The starting design is a 72-residue minibinder that lays two helices against its target, a PAS domain S-box protein from Bacteroidota.

Target: MIDLRESQRVKALLENSPENFEQIIEETSLAICVTNQHGNYSAVNENYLRLYGYERDEMIGASFLIVVPEDDQDRLQDLHDIFMKLKDEIMRNWEVKNKDGHTFTISADAGFSPDIMGQPHKVTFIWPDDESDQRRMRER

Starting design: NKEEIIEQLDLLEDRLGKIKQKIIMMMKKMKDKKEKDGEEEKKDKSIYQFLIEQFEEPYKHYEELAEELKKQ

Co-folded model of the target and the binder:
Amino acid sequence: MIDLRESQRVKALLENSPENFEQIIEETSLAICVTNQHGNYSAVNENYLRLYGYERDEMIGASFLIVVPEDDQDRLQDLHDIFMKLKDEIMRNWEVKNKDGHTFTISADAGFSPDIMGQPHKVTFIWPDDESDQRRMRER
Amino acid sequence: NKEEIIEQLDLLEDRLGKIKQKIIMMMKKMKDKKEKDGEEEKKDKSIYQFLIEQFEEPYKHYEELAEELKKQ
């Protein structure tokens, strides 16, 4: 289960200092992505890159659906769109996939930010369920 | 450990309360259909279903942590 104390701490920092979001999202044990209103990555932290096996230039501008199994992509895009309308908080478990196609489960928490890069964003906080995937986030 | 579990339970209760309030608001909105068209009704139903689904996971975690706290 994701540590809601840690995700809440980061949410508060992002609310207070959204211009510092790049530094803020790196100072945590959680994997973090920041998606715009269309679901395209505006930012990710190093933990997120290691967890999914992508380079930063491969993710920025791409759809978050690249980490979603194909059968779930339409539903998860719809859920993202509903979240951006509600501008609220969400907690959910997902099945996701890395660049090599390995599927695994995560615990996620998410919040809405109105002003990262001057635009509305979803900020998603991720903790993988299995220790092997957690170890991969910590390793280079 | 015990204090960390209590903090998580407090955050889960807060989350569940907010989702519950949104569900109640959507139920009232959907009952007040005097000038609603078909697209608005379908959109409201999708949001309602989304909120119902968002309640289930934190509720499950709440029950698991509450049971763990009893062992303390």

Binder helix 1 runs past target L4 and R5 toward the acidic target residues D88, E89 and D109. Helix 2 covers a hydrophobic patch formed by target L79, I82, L86 and I90, then continues past target M91 to M1. Every structure and binding outcome here comes from computation rather than experiment. Each mutant is compared with the parent sequence, the best design up to that point, and all replacements are in the binder.

The first mutant is K43M+Q54T+E57V, all in helix 2. K43 sits near the like charge of target K85, Q54 rests on target I90, and E57 touches target R92 and hydrogen-bonds to N93. When these replacements are introduced, the predicted complex is tighter, and the mutant becomes the parent sequence. M43 lies against target K85, T54 stays on I90, and V57 meets M91 and R92. Relief of repulsion and added nonpolar contact may both contribute.

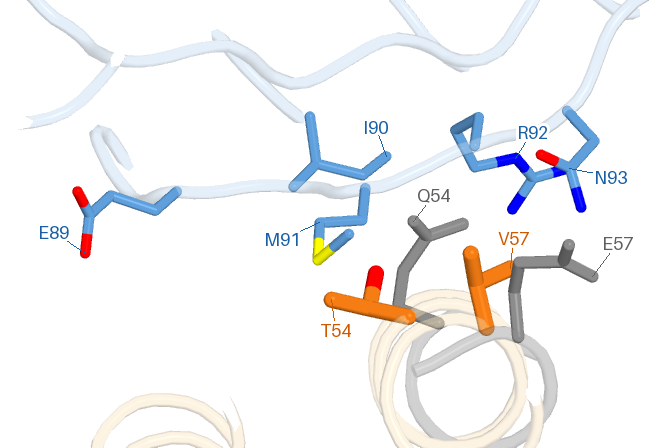
E57V and Q54T near target I90, M91, R92 and N93, with old side chains gray, new ones orange and target residues blue. Throughout, dashed lines are the polar contacts of just the one model drawn; only those that persist from model to model count as bonds in the text.

In Q8R+E53Y+V57L, the original Q8 hydrogen-bonds to the backbone of target I2 and L4, E53 pairs with target R75 and R92, and V57 touches target M91 and R92. Predicted binding is worse than the parent's. The pose shifts: R8 pairs with target D3 but approaches the positive R5, Y53 meets target M91 and W94, and L57 loses steady contact. Binder R15 also trades target E89 for D88, so the cause is hard to localize.

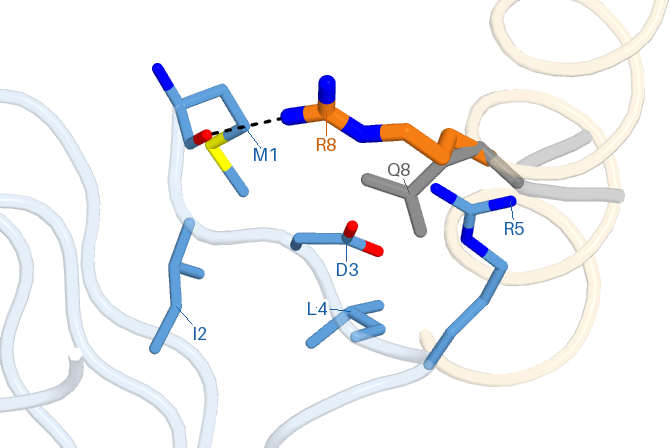
Q8R beside target residues M1 through R5.

Q8N+S46K shortens the amide that binds the target's N-terminal backbone and replaces a serine that grazes target I82. The computed outcome is a gain in binding, and this mutant becomes the parent. N8 hydrogen-bonds to target D3 and the backbone of L4, while K46 brushes target D78 and I82. A shorter amide may fit better, or the lysine may benefit from the nearby acid.

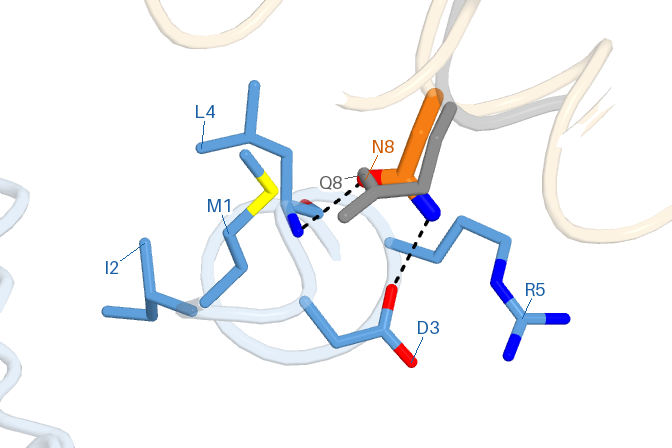
Q8N beside target residues M1 through R5.

E4D+E64D shortens two acids: E4, which forms a salt bridge with target R5, and E64, which touches target M1. The pair leaves the modelled complex about as stable as before, and the parent stays. D4 preserves the bridge, while D64 loses steady contact. Charge seems to matter more than length at position 4.

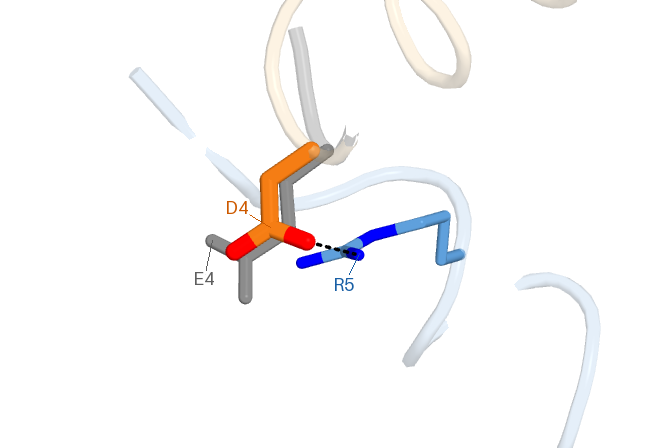
E4D next to target R5.

In L12W+F50L+E64K, L12 starts against target L4 and M91, F50 spans the hydrophobic patch, and E64 touches target M1. Predicted binding deteriorates sharply. W12 adds target M1, but L50 retains only I82, K64 makes no lasting contact, and binder I47 and T54 lose their hold on the patch. Uncovering that surface is a plausible cause, though the bulky tryptophan may share the blame.

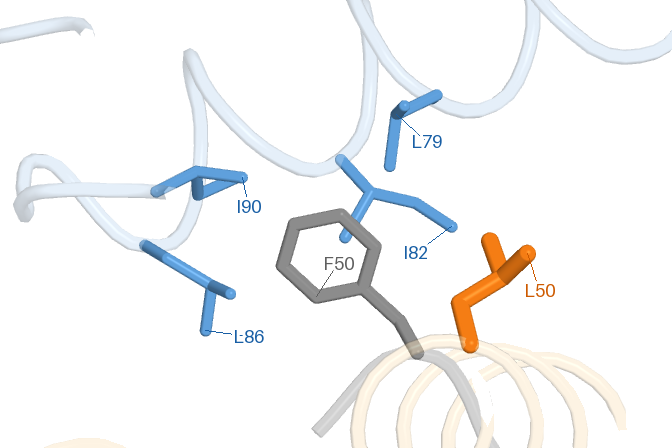
F50L facing target L79, I82, L86 and I90.

E7R+L51K replaces an acid paired with target R5 and a leucine at the edge of target L86. The binder's predicted hold becomes far looser. R7 puts positive charge beside target R5, binder E4 loses its own bridge to that arginine, and K51 finds no steady partner. The charge reversal probably disrupts this end of the interface, although it is not tested alone.

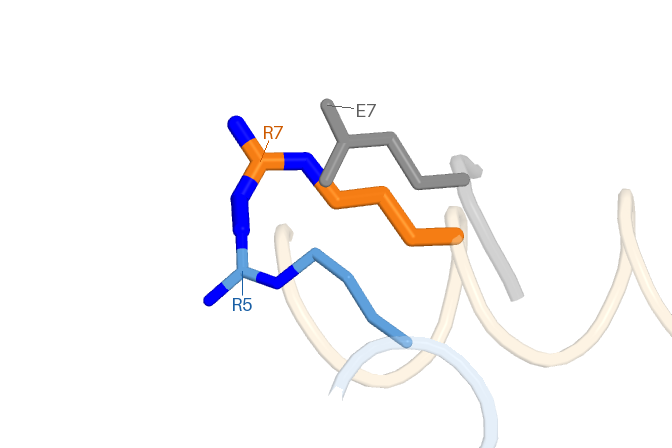
E7R next to target R5.

L12S+E53W removes the leucine lying on target L4 and M91 and the acid paired with target R75. With these replacements, the computed complex is far weaker. The binder cannot be placed reliably, so no new contacts can be read. A small polar serine might leave a hydrophobic gap, or the tryptophan might not fit.

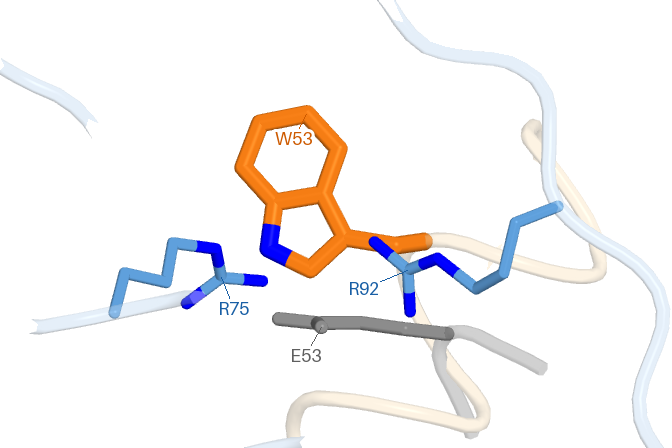
E53W near target R75 and R92, with the mutant laid onto the parent's pose.

E53W+E64V again removes the bridge to target R75, this time along with the glutamate touching target M1. Predicted binding is on par with that of the parent, which is retained. W53 lies against target L79, R92 and W94, V64 keeps the M1 contact, and binder E56 pairs with target R92. Since tryptophan is tolerated here, L12S is the likelier cause of the previous loss.

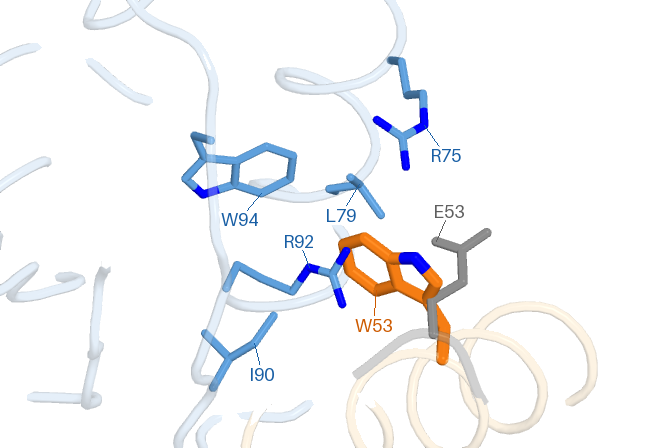
E53W among target R75, L79, I90, R92 and W94.

In R15Q+F50I+H61L, R15 initially bridges target E89 and D109 despite the nearby K11, F50 covers the patch, and H61 touches target M1 and M91. The outcome is a large predicted loss of binding. Q15 hydrogen-bonds to target D109 and the M91 backbone, I50 reaches only L79, and L61 keeps the histidine's contacts. Lost charge pairing and reduced coverage of the patch could each be responsible.

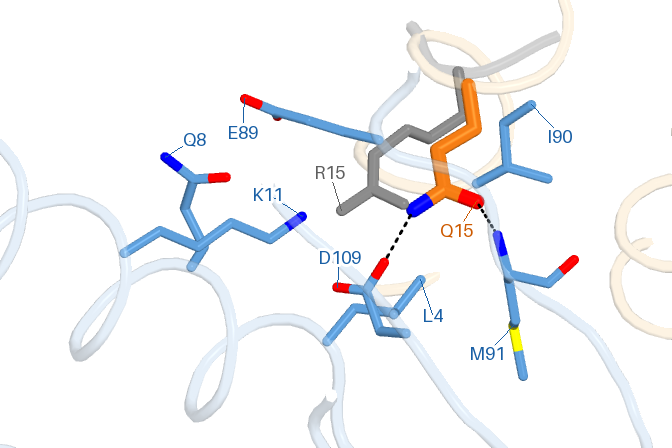
R15Q near target K11, E89, M91 and D109.

E7Y+F50T+L65V alters the acid paired with target R5, the ring on the patch, and a leucine touching target M1. Together they destabilize the modelled complex. Y7 touches target R5 without a salt bridge, T50 reaches only I82, V65 loses contact, and binder N8 loses its hydrogen bonds. As with leucine and isoleucine, a shorter residue at position 50 appears unable to span the patch.

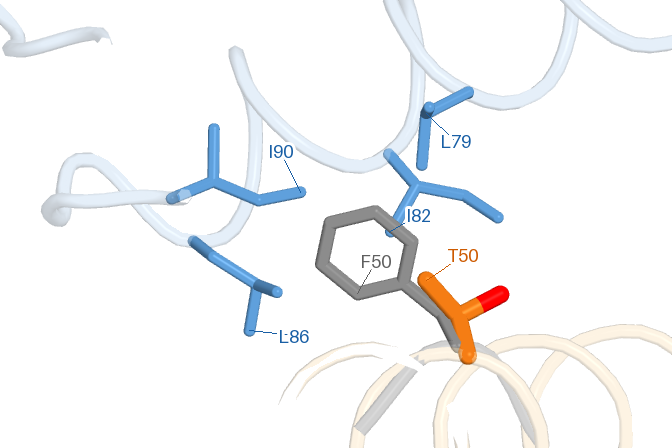
F50T facing target L79, I82, L86 and I90.

L12F+I47L exchanges hydrophobic residues, L12 on target L4 and M91 and I47 on target L86. Computed binding falls steeply. F12 keeps the leucine's partners and adds target I90, while L47 leaves L86 and only skims I82. The contacts do not fully explain so large a loss, but they suggest that shape matters as well as hydrophobicity.

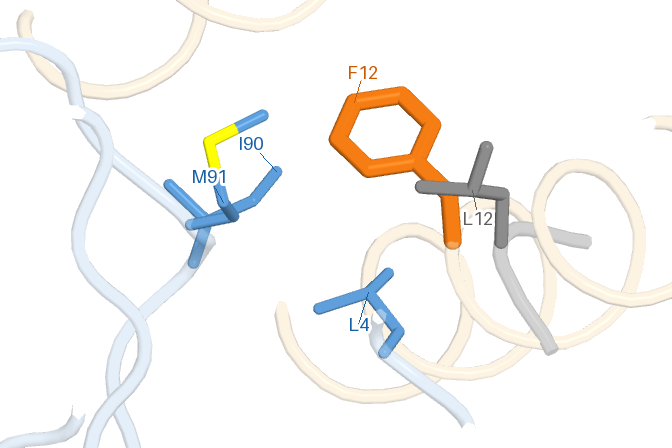
L12F beside target L4, I90 and M91.

K22N+E53Y removes the salt bridges from K22 to target D88 and from E53 to target R75. The predicted hold is neither tighter nor looser, so the parent stands. N22 hydrogen-bonds to target D88, Y53 touches L79 and hydrogen-bonds to R92, and binder E56 pairs with R92. These contacts may compensate, or the original bridges may contribute little.

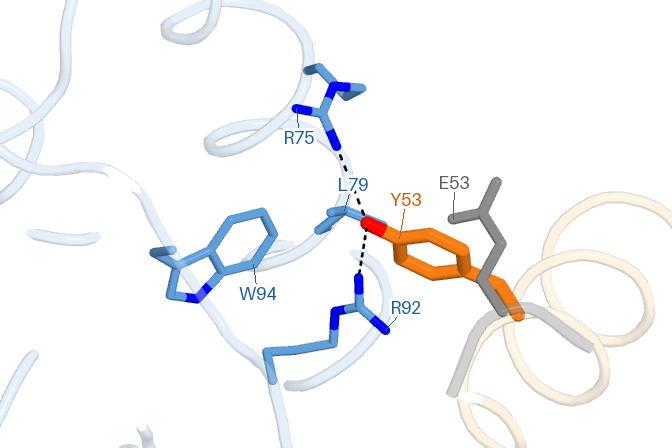
E53Y among target R75, L79, R92 and W94.

K22M+E53D revisits the same partners of target D88 and R75. When this pair is introduced, the modelled complex is essentially no different, and the parent is again kept. M22 rests against target D88, and D53 only brushes R92. With neither bridge replaced, both look dispensable, as exposed ion pairs competing with water often are.

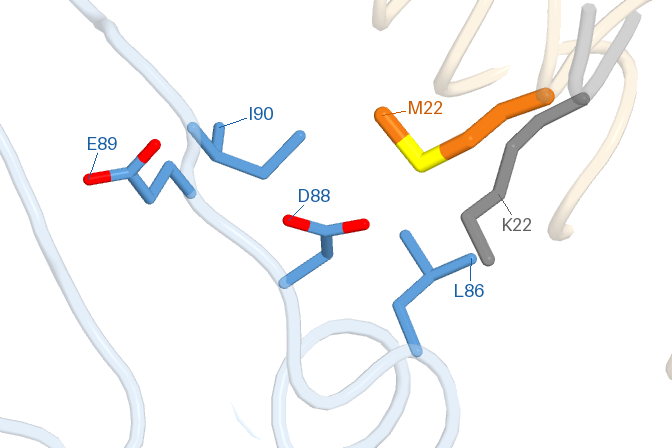
K22M near target L86, D88, E89 and I90.

F50M+E53G+T54N changes the ring on the patch, the acid paired with target R75, and the threonine on target I90. Predicted binding matches that of the parent, which remains in place. M50 reaches target L79, I82, L86 and I90, just as phenylalanine does. G53 makes little contact, and N54 hydrogen-bonds to the backbone of target E89 and M91. Position 50 apparently needs nonpolar reach more than aromaticity, although N54 may be compensating.

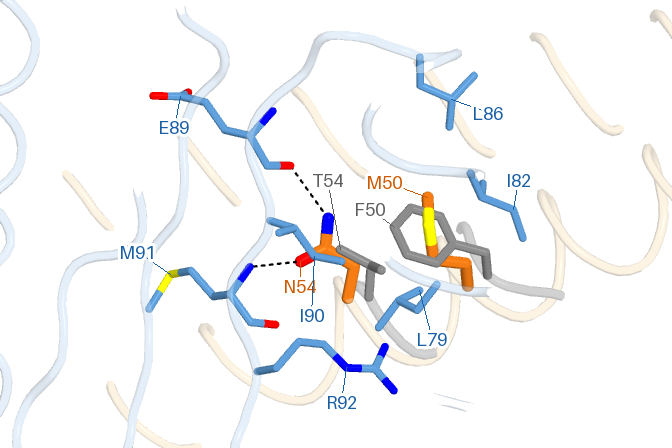
F50M and T54N near target L79, I82, L86, E89, I90 and M91.

R15Q+E53M removes the arginine bridging target E89 and D109 and the acid paired with target R75. The result is a large loss of computed binding. Q15 hydrogen-bonds to target D109 and the backbone of E89 and M91, while M53 has no steady partner. Because position 53 accepts such varied residues, R15Q is the likely cause: neutral hydrogen bonds seem a poor substitute for charge here.

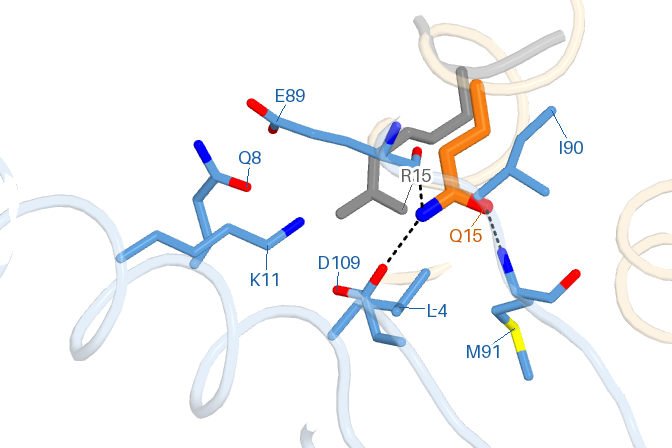
R15Q near target E89, I90, M91 and D109.

K18R+L51R replaces two residues with only glancing contacts, K18 at target E89 and L51 at target L86. The pair stabilizes the predicted complex and becomes the new parent. R18 forms a salt bridge with target E89, and R51 forms one with D88. Arginine's long reach and broad charged tip probably suit this acidic loop, where the earlier K51 found no partner, but the two contributions cannot be separated.

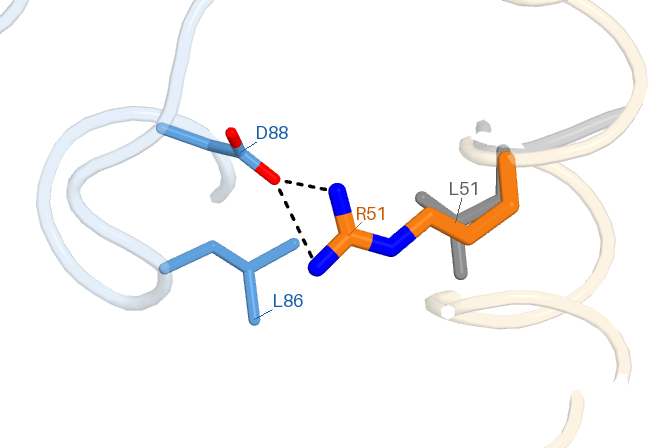
L51R beside target L86 and D88.

In N8Q+T54S, N8 starts out hydrogen-bonded to target D3 and the L4 backbone, and T54 rests on target I90. Modelled binding remains comparable, and the parent is unchanged. Q8 keeps the backbone bond, S54 trades I90 for a hydrogen bond to target R92, and binder H61 loses its bond to target N93. Either amide seems workable at position 8, which cautions against crediting the earlier gain to Q8N alone.

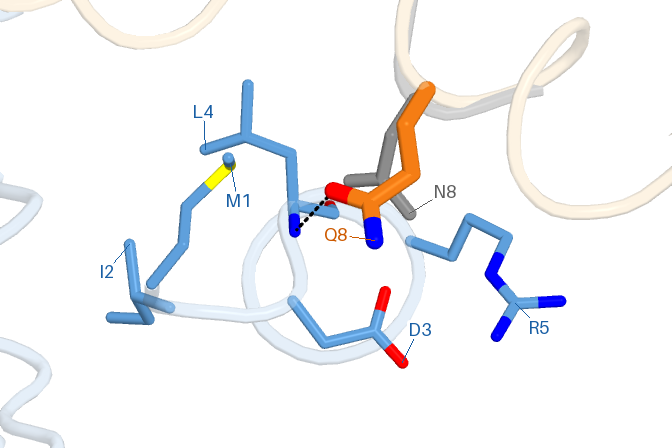
N8Q beside target residues M1 through R5.

L11Y+M43E+K46Y replaces the leucine on target L4 and R5, the methionine on target K85, and the lysine near target D78 and I82. The predicted hold is much looser. Y11 keeps the leucine's contacts and adds target Q8, but E43 and Y46 have no steady partners, even though glutamate could in principle pair with K85. Lost contact along helix 2 or crowding at position 11 may be responsible.

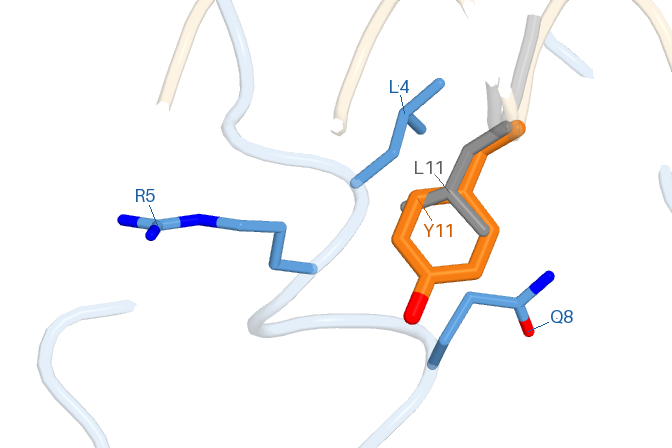
L11Y beside target L4, R5 and Q8.

R51Y+P58T replaces the arginine paired with target D88 and a proline touching target M91. With both introduced, the predicted complex is tighter, and the mutant becomes the parent. Y51 lies against target L86 while hydrogen-bonding to D88, T58 keeps the M91 contact, and binder N8 gains a bond to the backbone of target R5. Tyrosine may suit this boundary between nonpolar and acidic surface, and removing proline may regularize helix 2.

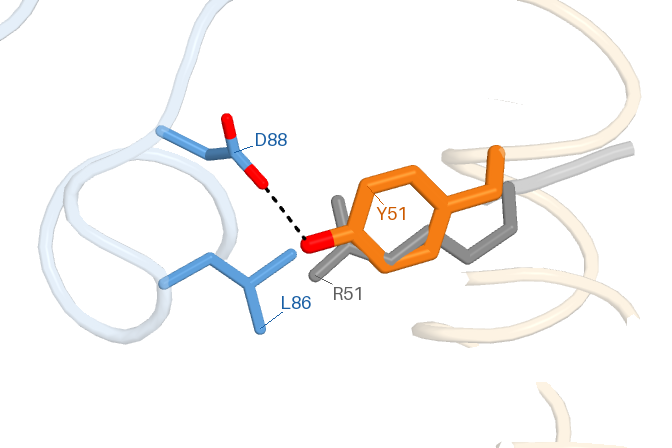
R51Y beside target L86 and D88.

This mutant is the best design overall. It carries Q8N+K18R+K43M+S46K+L51Y+Q54T+E57V+P58T relative to the start and is predicted to bind far better, with a confidently modelled interface.

Final design: NKEEIIENLDLLEDRLGRIKQKIIMMMKKMKDKKEKDGEEEKMDKKIYQFYIETFEVTYKHYEELAEELKKQ

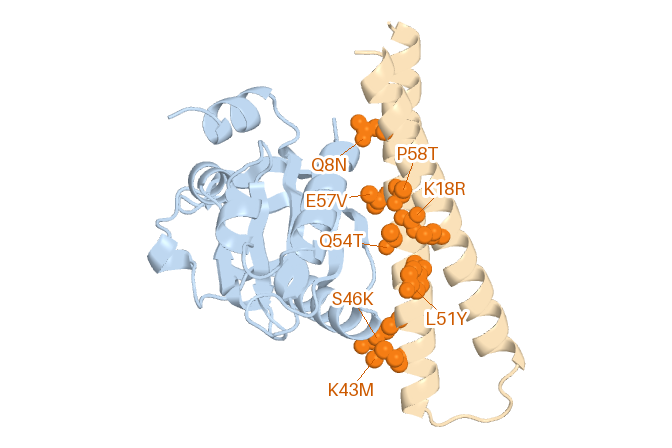
The whole final complex, with the target pale blue, the binder pale orange, and side chains that differ from the start as orange spheres.

Since the replacements come in groups, the preferences of individual positions are inferences. On helix 2, the predictions favor broad nonpolar coverage of target L79, I82, L86 and I90, with phenylalanine or methionine at binder position 50 and isoleucine at 47. Tyrosine at 51 serves both target L86 and D88. Binder M43 and K46 accompany gains near target K85 and D78, as do T54, V57 and T58 along the target strand from I90 to R92.

On helix 1, the predictions favor acids at positions 4 and 7 facing target R5, an amide at 8 for the target's N-terminal backbone, and leucines at 11 and 12 against target L4. They also favor arginine at 15 for target E89 and D109, supported by another at 18. Binder positions 22, 53 and 64 appear more forgiving. The changes to avoid, on these predictions, are positive charge beside target R5, loss of the charge at 15, a shorter side chain at 50, an aromatic residue at 11 or 12, and serine at 12.